Binder changes on the helical surface of an ISAzo13 family transposase

The surface covered by the binder is a mostly helical face of an ISAzo13 family transposase from Actinomycetes, possibly a single domain of the full protein. Greasy leucines, valines and alanines lie there among lysines, arginines and glutamates, so a binder has to satisfy both kinds of neighbour. The binder is a 92-residue helical miniprotein. The effects and structures described here are plausible computed predictions, not measurements.

Target sequence: MAIGADVESSLRAKFEAVLPHLDERSARLVLAGEARALGHGGIAAVARASGASRSRVQQGVAELDSGEKPLGRVRRTGGGRKPGR

Starting binder sequence: HETWREALIRVMGRRRFEAFMRRLAEDPSIEEQFERAMESIMRSMRETGDRAEAERKLRAIVDAFRTQRRALAVAAGGSAEEEAAEEAEEEQ

Modelled complex:
């Protein structure tokens, strides 16, 4: 099921109101939450609506999948290394 | 002059506001970010005088933080149904 232009327009209006006020981690998690709520095609739709790169949205989704809560102390925005290897 | 708390209470009601803030306070870093966003919106409203725009943004911020909270709860093994039920109560 393709995500419609009406949904994307509503997301754009929301993101324009919200994103200027968030730090990077919170922004990624908001973008990821919206992408997950849309299901299939949600990452692409959120990227289009927000102007964020698909990679930035995917990073937020990966953070959700890791099960970690957003903490201000996380410093791994581009150089993460998996422990135990 | 009106604080963001007073404005949000007017928009969503005291009971809903208190329930939302109680859940928000479970993560202080998220609460701090939310408060900064609210203060920024109120500053903009004082500059422009556009109250309808400010109220739209306040609602959008609350909705965005609910979406974030729901996503975090599901990722931590929580129930999307349980979180949605709490959001519905907050909307009543």
């Amino acid at each position: 099921m393709a995500i419609g232009a009406d949904v994307e327009s509503s997301l754009r209006a929301k993101f324009e109101a919200v994103l200027p006020h968030l730090d990077e981690r919170s922004a990624r998690l908001v973008l990821a939450g919206e992408a997950r709520a849309l299901g299939h095609g949600g990452i692409a739709a959120v990227a289009r609506a927000s102007g964020a790169s698909r990679s930035r949205v995917q990073q937020g989704v990966a953070e959700l999948d890791s099960g970690e809560k957003p903490l201000g102390r996380v410093r791994r925005t581009g150089g993460g290394r998996k422990p135990g290897r | 002059h009106e604080t963001w708390r007073e404005a949000l209470i007017r928009v969503m009601g005291r009971r809903r506001f208190e329930a939302f803030m109680r859940r928000l306070a479970e993560d202080p870093s998220i609460e701090e970010q939310f408060e900064r966003a609210m203060e920024s919106i109120m500053r903009s409203m004082r500059e422009t005088g556009d109250r309808a725009e400010a109220e739209r943004k306040l609602r959008a911020i609350v909705d965005a933080f609910r979406t974030q909270r729901r996503a975090l709860a599901v990722a931590a093994g929580g129930s999307a149904e349980e979180e949605a039920a709490e959001e519905a109560e907050e909307e009543q």

The starting binder met this face mainly through its fourth helix. There Lys57 packed on the target's Ala17, Ile61 and Ala64 on Val18, Phe65 on Leu22, Gln68 on Leu29 and Val30, and Ala71 and Leu72 on Leu64. Asp63 formed a salt bridge with the target's Lys14, and Thr67 hydrogen-bonded to Glu34. From the third helix, Gln33 reached Leu22 and Asp23, and Ala37 reached His21. Below, "the parent" is the best design at that point, and each mutant was compared with it.

1. The first change, A60F, was made in the fourth helix, where Ala60 of the binder only grazed the target's Lys14 and Ala17. The mutant was far superior by the score and became the parent, carrying A60F forward. Phe60 packed on Ala13, Lys14 and Ala17, probably because its larger aromatic side chain filled space that alanine had left open. The pose also shifted: binder Gln68 gained a hydrogen bond to Ser26, and Leu72 moved from Leu64 to Leu29.

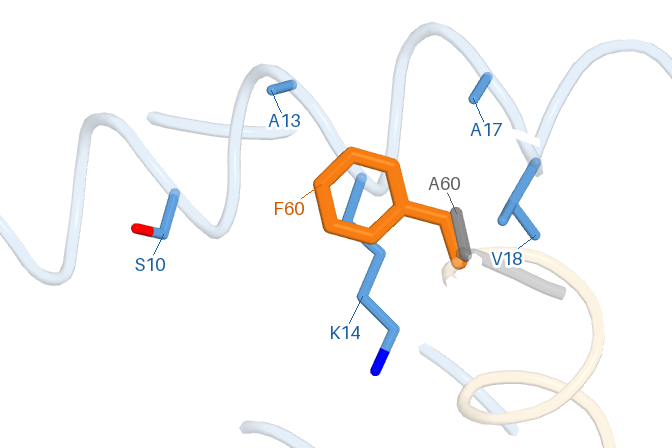
A60F in close-up, with the old side chain gray, the new one orange and target residues, including Ala13, Lys14 and Ala17, blue. Throughout, dashed lines are the polar contacts of just the one model drawn; the text goes by what most predictions agree on, which may be fewer bonds.

2. The next mutant combined S40Q, F60Y and Q68K. Ser40 had lightly touched the target's His21, Phe60 packed on Ala13, Lys14 and Ala17, and Gln68 hydrogen-bonded to Ser26 and packed on it and Leu29. The combination was predicted to diminish binding greatly, and the parent stayed. Tyr60 kept its predecessor's contacts and Gln40 still only brushed His21, while Lys68 kept the hydrogen bond but no longer packed on Ser26. The three changes cannot be separated here.

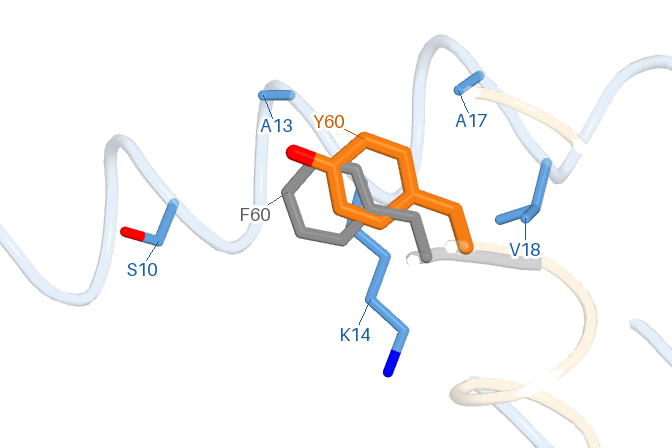
F60Y in close-up, with the target's Ala13, Lys14, Ala17 and Val18.

3. I61L exchanged one greasy side chain for another of equal size. Ile61 of the binder had packed on the target's Val18 and His21. The score hardly moved, and the parent was retained. Leu61 held on to Val18 but lost His21, which suggests that the contact with His21 contributed little.

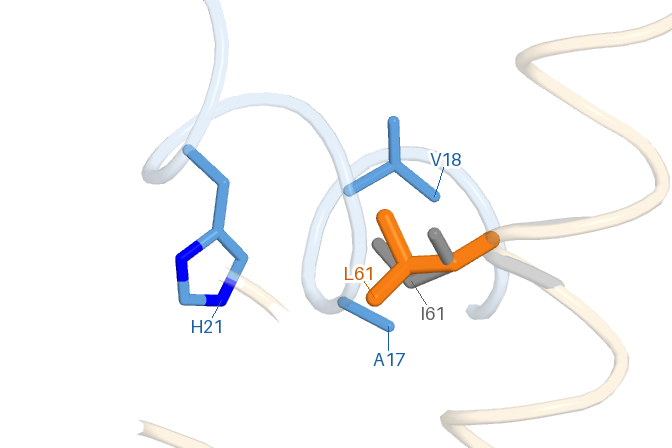
I61L in close-up, with the target's Ala17, Val18 and His21.

4. Three changes in the fourth helix came together: K57M, F60A and D63E. Lys57 had packed on the target's Ala17, Phe60 on Ala13, Lys14 and Ala17, and Asp63 had paired its charge with Lys14. This mutant was far inferior by the score, so the parent was kept. Met57 still packed on Ala17, but Ala60 and Glu63 made only marginal contacts, and the pose moved. Loss of the aromatic bulk at position 60 is a likely contributor, though its share cannot be isolated.

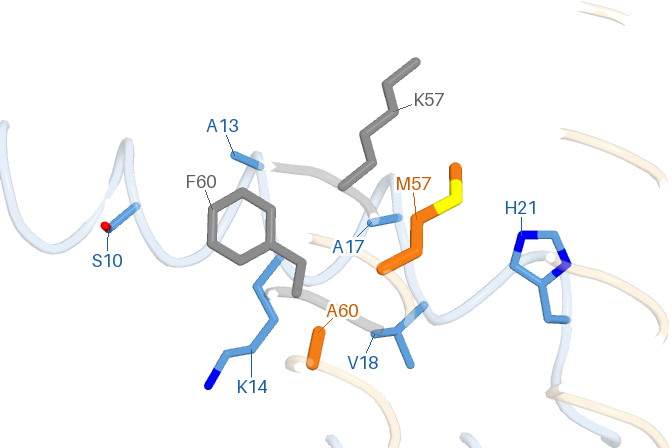
F60A and K57M in close-up, with target residues including Ala13, Lys14, Ala17 and His21.

5. Q33K altered the third helix. Gln33 of the binder had packed on the target's Leu22 and Asp23, with hydrogen bonds to the Asp23 backbone and to Ser26. The change was predicted to weaken binding, and the parent remained. Lys33 formed a salt bridge with Asp23 but gave up the other contacts, so one charge pair apparently did not repay the loss of glutamine's broader set.

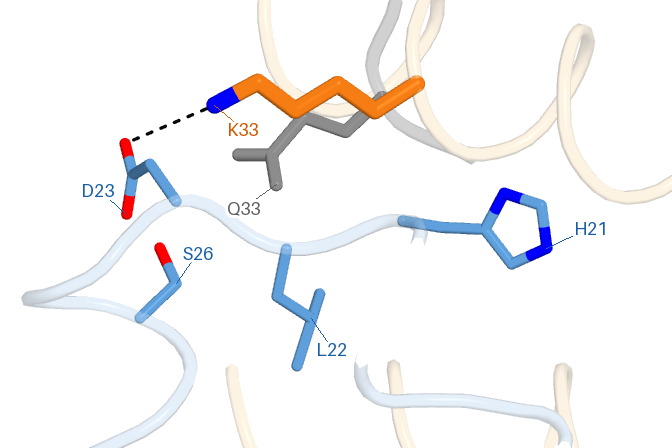
Q33K in close-up, with the target's His21, Leu22, Asp23 and Ser26.

6. F60Y returned, this time with F65I and L72M. In the parent, Phe60 packed on the target's Ala13, Lys14 and Ala17, Phe65 on Leu22, and Leu72 on Leu29. Predicted binding was essentially unchanged, and the parent stood. Tyr60 and Met72 preserved the earlier contacts, whereas Ile65 had no steady one. The smaller side chain probably fell short of Leu22, yet the mutant as a whole paid no clear price.

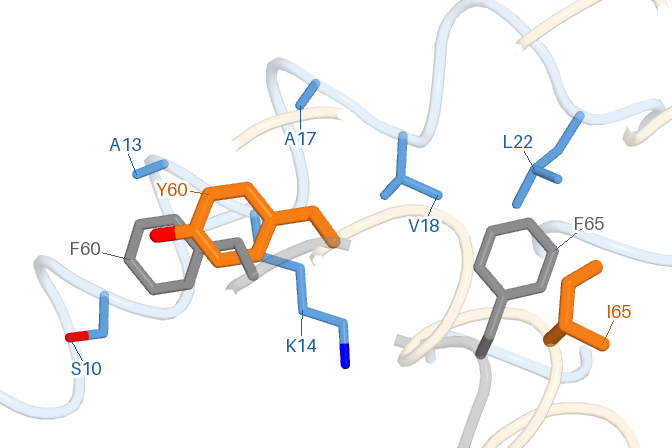
F60Y and F65I in close-up, with target residues including Ala13, Lys14, Ala17 and Leu22.

7. A80V lay in the fifth helix, at the edge of the interface, where Ala80 of the binder made only a faint contact with the target's Arg36. The mutant scored level with the parent, which was kept. Val80 had no steady contact at all, consistent with a position that matters little to the predicted interface.

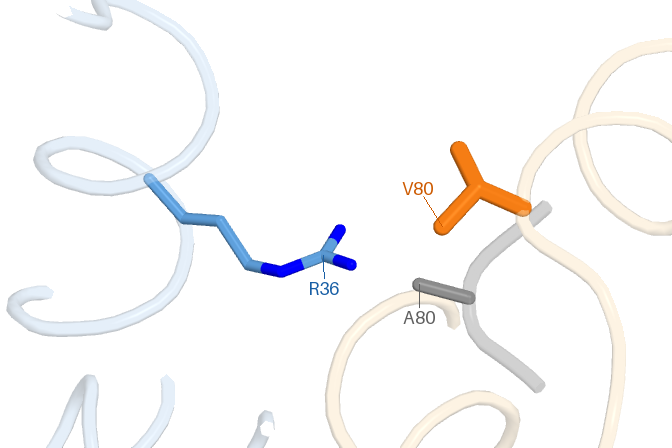
A80V in close-up, with the target's Arg36.

8. Q68K was then made alone. Gln68 of the binder had hydrogen-bonded to the target's Ser26 and packed on Ser26 and Leu29. The mutant was inferior by the score, and the parent was not replaced. Lys68 reproduced all of those contacts, and the binder's Gly77 even gained a backbone-to-backbone hydrogen bond with Gly67, while Val74 lost Arg36. The contacts do not settle the matter, but a positive charge may sit poorly beside Leu29.

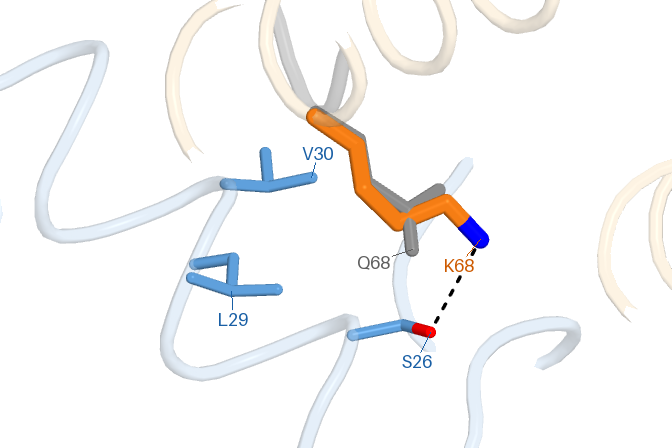
Q68K in close-up, with the target's Ser26, Leu29 and Val30.

9. L72F put an aromatic ring where the binder's Leu72 had packed on the target's Leu29. Predicted binding declined, and the parent was retained. Phe72 still packed on Leu29, and the only recorded loss was the contact between the binder's Val74 and Arg36. The larger ring may have fitted less comfortably, but the contacts do not show this directly.

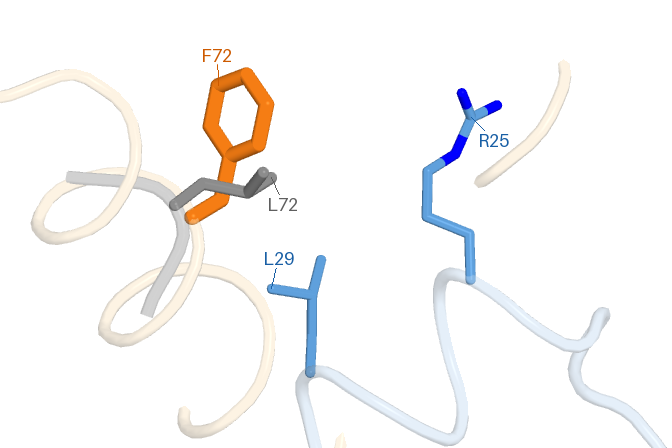
L72F in close-up, with the target's Arg25 and Leu29.

10. R56Y, F60Q and F65V were combined. Arg56 had merely brushed the target's Ala13, Phe60 packed on Ala13, Lys14 and Ala17, and Phe65 on Leu22. By the score this mutant was inferior, and the parent held its place. Tyr56 gained packing on Ala17, but Gln60 kept only Ala17 and Val65 had no steady contact. The pose shifted, and the binder's Thr67 lost its hydrogen bond to Glu34. Less greasy surface at positions 60 and 65 may have contributed.

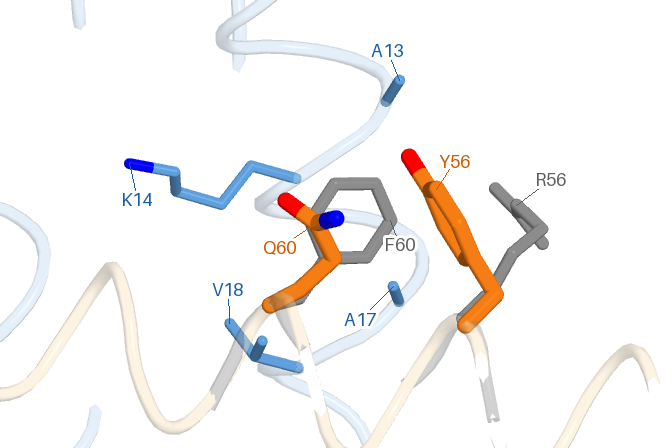
F60Q and R56Y in close-up, with the old binder laid onto the new pose and the target's Ala13, Lys14, Ala17 and Val18.

11. The next mutant joined Q33T, R56F and A71S. Gln33 had packed on the target's Leu22 and Asp23 and hydrogen-bonded to the Asp23 backbone and Ser26, Arg56 had grazed Ala13, and Ala71 packed on Leu29 and Leu64. Binding was predicted to suffer badly, and the parent was unchanged. In a shifted pose, Thr33 met Leu71 instead, Phe56 touched nothing steadily, and Ser71 hydrogen-bonded to the backbone of Gly33. Threonine is shorter than glutamine and probably could not replace its reach, but the changes were not tested separately.

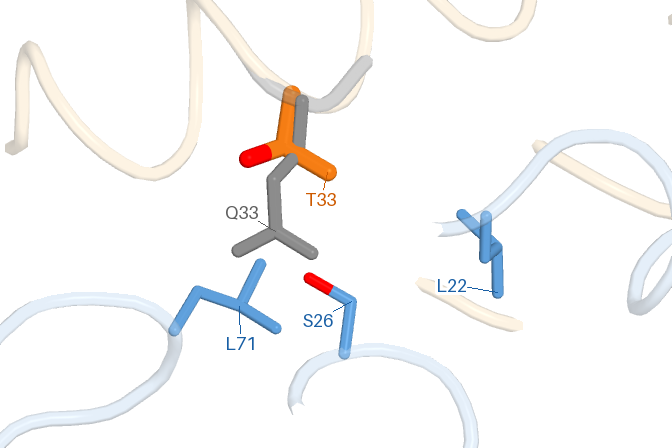
Q33T in close-up, with the old binder laid onto the new pose and the target's Leu22, Ser26 and Leu71.

12. Q68L, R69M and A76S were introduced together. Gln68 hydrogen-bonded to the target's Ser26 and packed on Ser26 and Leu29, while Arg69 and Ala76 had no steady contacts. The combination was predicted to boost binding and became the parent, so all three changes were carried forward beside A60F. Leu68 gave up the hydrogen bond but packed on Ser26, Leu29 and Val30. A greasy side chain plausibly suits these neighbours better, although Met69 and Ser76, still without contacts, cannot be excluded as contributors.

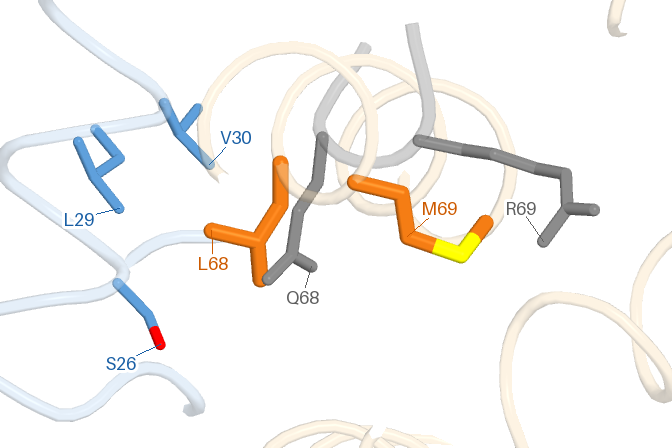
Q68L and R69M in close-up, with the target's Ser26, Leu29 and Val30.

13. E47A removed a negative charge from the binder's third helix, at a position with no steady target contact. The score stayed about where it was, and the parent was kept. Ala47 was equally free of contacts, which fits a site outside the predicted interface.

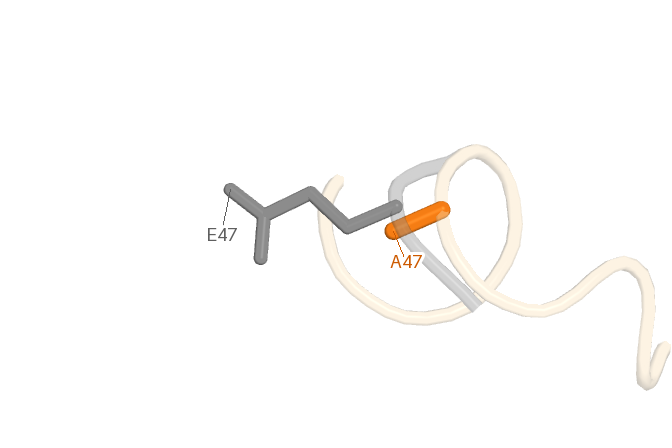
E47A in close-up, with no target residue close enough to be drawn.

14. L72E placed a negative charge where the binder's Leu72 packed on the target's Leu29. The result was indistinguishable from the parent, which was not replaced. Glu72 still packed on Leu29 and added a salt bridge with Arg25. That attraction may have offset the cost of giving up a greasy side chain.

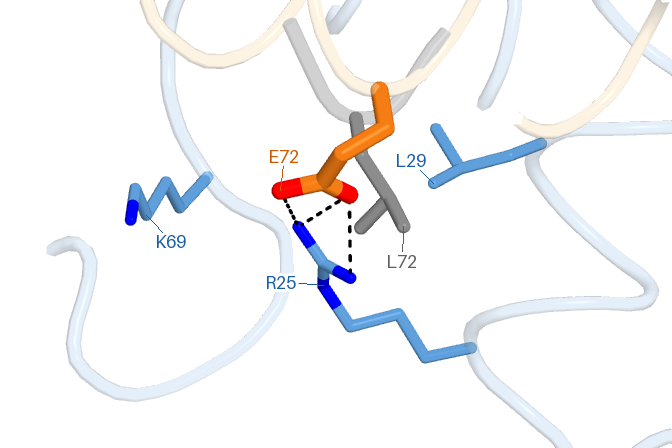
L72E in close-up, with the target's Arg25, Leu29 and Lys69.

15. F65Y, L68N and G77S were tried as a set. Phe65 packed on the target's Leu22, Leu68 on Ser26, Leu29 and Val30, and Gly77 lightly touched Gly67, Lys69 and Arg75. The mutant was far inferior by the score, and the parent stayed. Tyr65 kept Leu22, but Asn68 retained only Val30 while hydrogen-bonding to Glu34, and Ser77 touched nothing steadily. The pose shifted and the binder's Gln33 lost Asp23. Polar asparagine was probably a poorer match for the greasy patch, but the damage cannot be assigned to it alone.

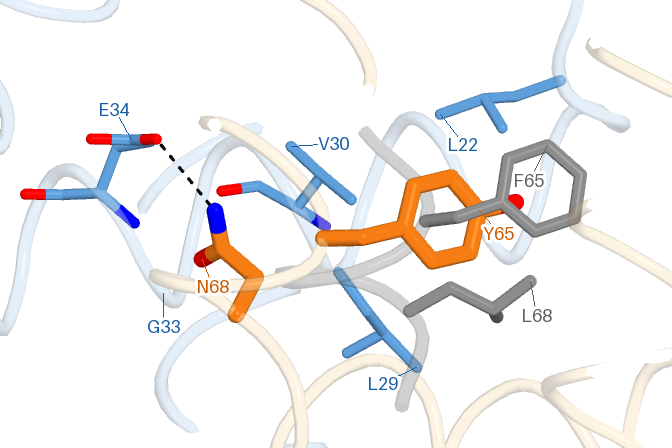
L68N and F65Y in close-up, with the old binder laid onto the new pose and target residues including Leu22, Leu29, Val30 and Glu34.

16. F60Y was now tested by itself. Phe60 of the binder packed on the target's Ala13, Lys14 and Ala17. No real difference in predicted binding emerged, and the parent was retained. Tyr60 made the same three contacts, although the binder's Asp63 no longer packed on Lys14. The aromatic ring, common to both residues, appears to matter more here than the added hydroxyl.

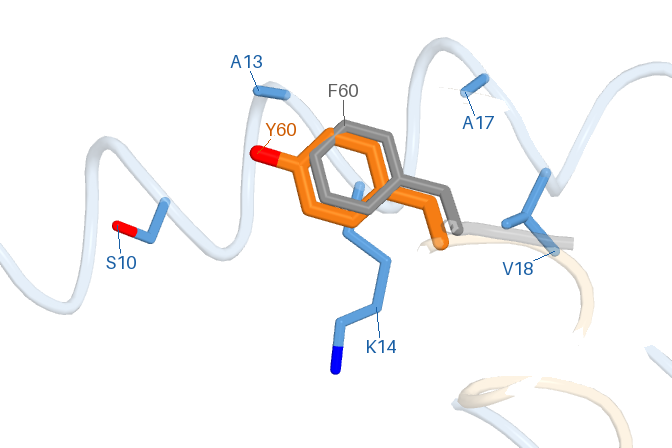
F60Y in close-up, with target residues including Ala13, Lys14 and Ala17.

17. E81R reversed a charge in the binder's fifth helix, where Glu81 had no steady contact with the target. The mutant performed on a par with the parent, which was kept. Arg81 made no steady contact either, so the reversal probably took place too far from the target to count.

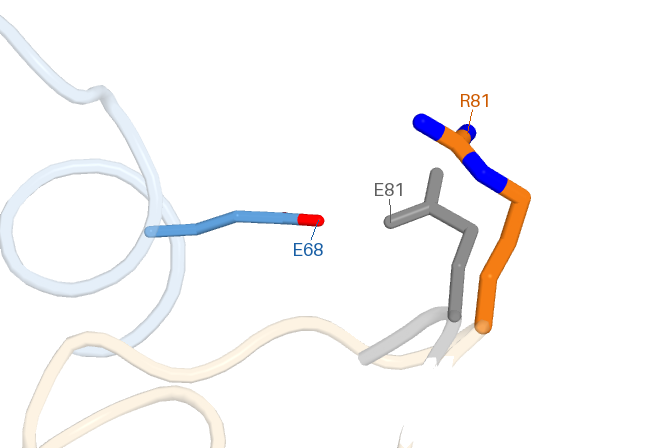
E81R in close-up, with the target's Glu68.

18. D63K reversed the charge of the binder's Asp63, which packed on the target's Lys14 and formed a salt bridge with it, while lying near the like-charged Glu34. The change was predicted to diminish binding, and the parent remained. Lys63 lost the salt bridge and set a second positive charge close to Lys14, so repulsion is the likely reason.

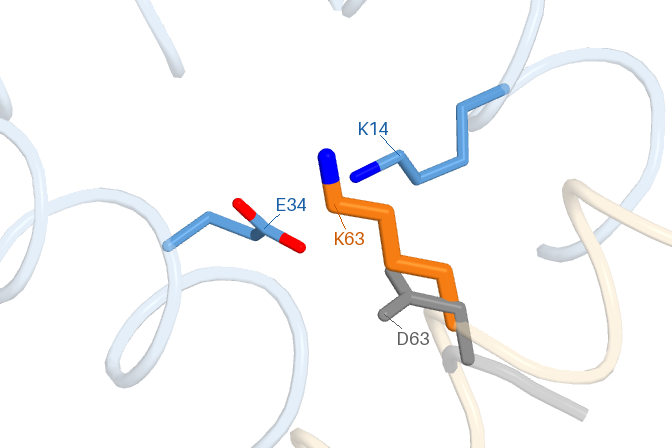
D63K in close-up, with the target's Lys14 and Glu34.

The best design overall was therefore the starting binder carrying A60F, Q68L, R69M and A76S. It was far superior to the start by the score, and its interface was predicted with confidence.

Final binder sequence: HETWREALIRVMGRRRFEAFMRRLAEDPSIEEQFERAMESIMRSMRETGDRAEAERKLRFIVDAFRTLMRALAVASGGSAEEEAAEEAEEEQ

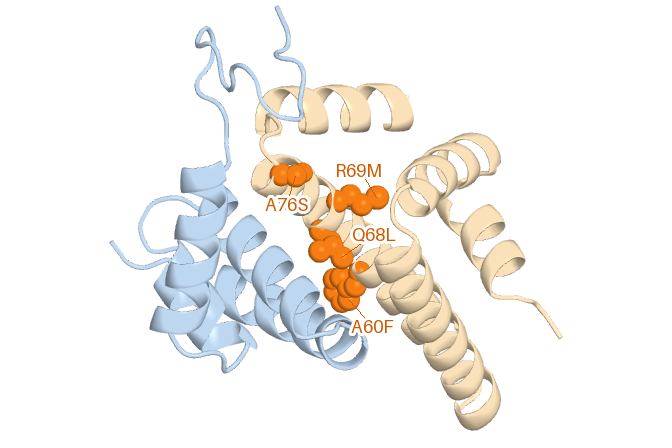
The whole final complex, with the target pale blue, the binder pale orange and the side chains that differ from the start shown as orange spheres.

The predictions favor a binder whose fourth helix lays a mainly greasy face along this target. Position 60 carried the clearest lesson: an aromatic residue, Phe or Tyr, suited Ala13, Lys14 and Ala17, while mutants with Ala or Gln there fared worse, albeit alongside other changes. At position 68, Leu is favored against Ser26, Leu29 and Val30. Lys was inferior when tested alone, whereas the evidence for Leu and against Asn came from combinations.

Charge matters at two further positions. Position 63 should stay negative to pair with Lys14, and Asp is the safer choice, since Glu was tried only within a much weaker combination. Gln33 is best kept for its contacts with Leu22, Asp23 and Ser26, which Lys did not adequately replace.

Other positions were more tolerant. Position 61 accepted Ile or Leu beside Val18. Position 72 accepted Leu or Glu, and Met within a neutral combination, but Phe is best avoided. The contact of Phe65 with Leu22 is worth keeping, though its loss was not always costly. Changes at positions 47, 80 and 81, at or beyond the edge of the interface, are expected to bring little.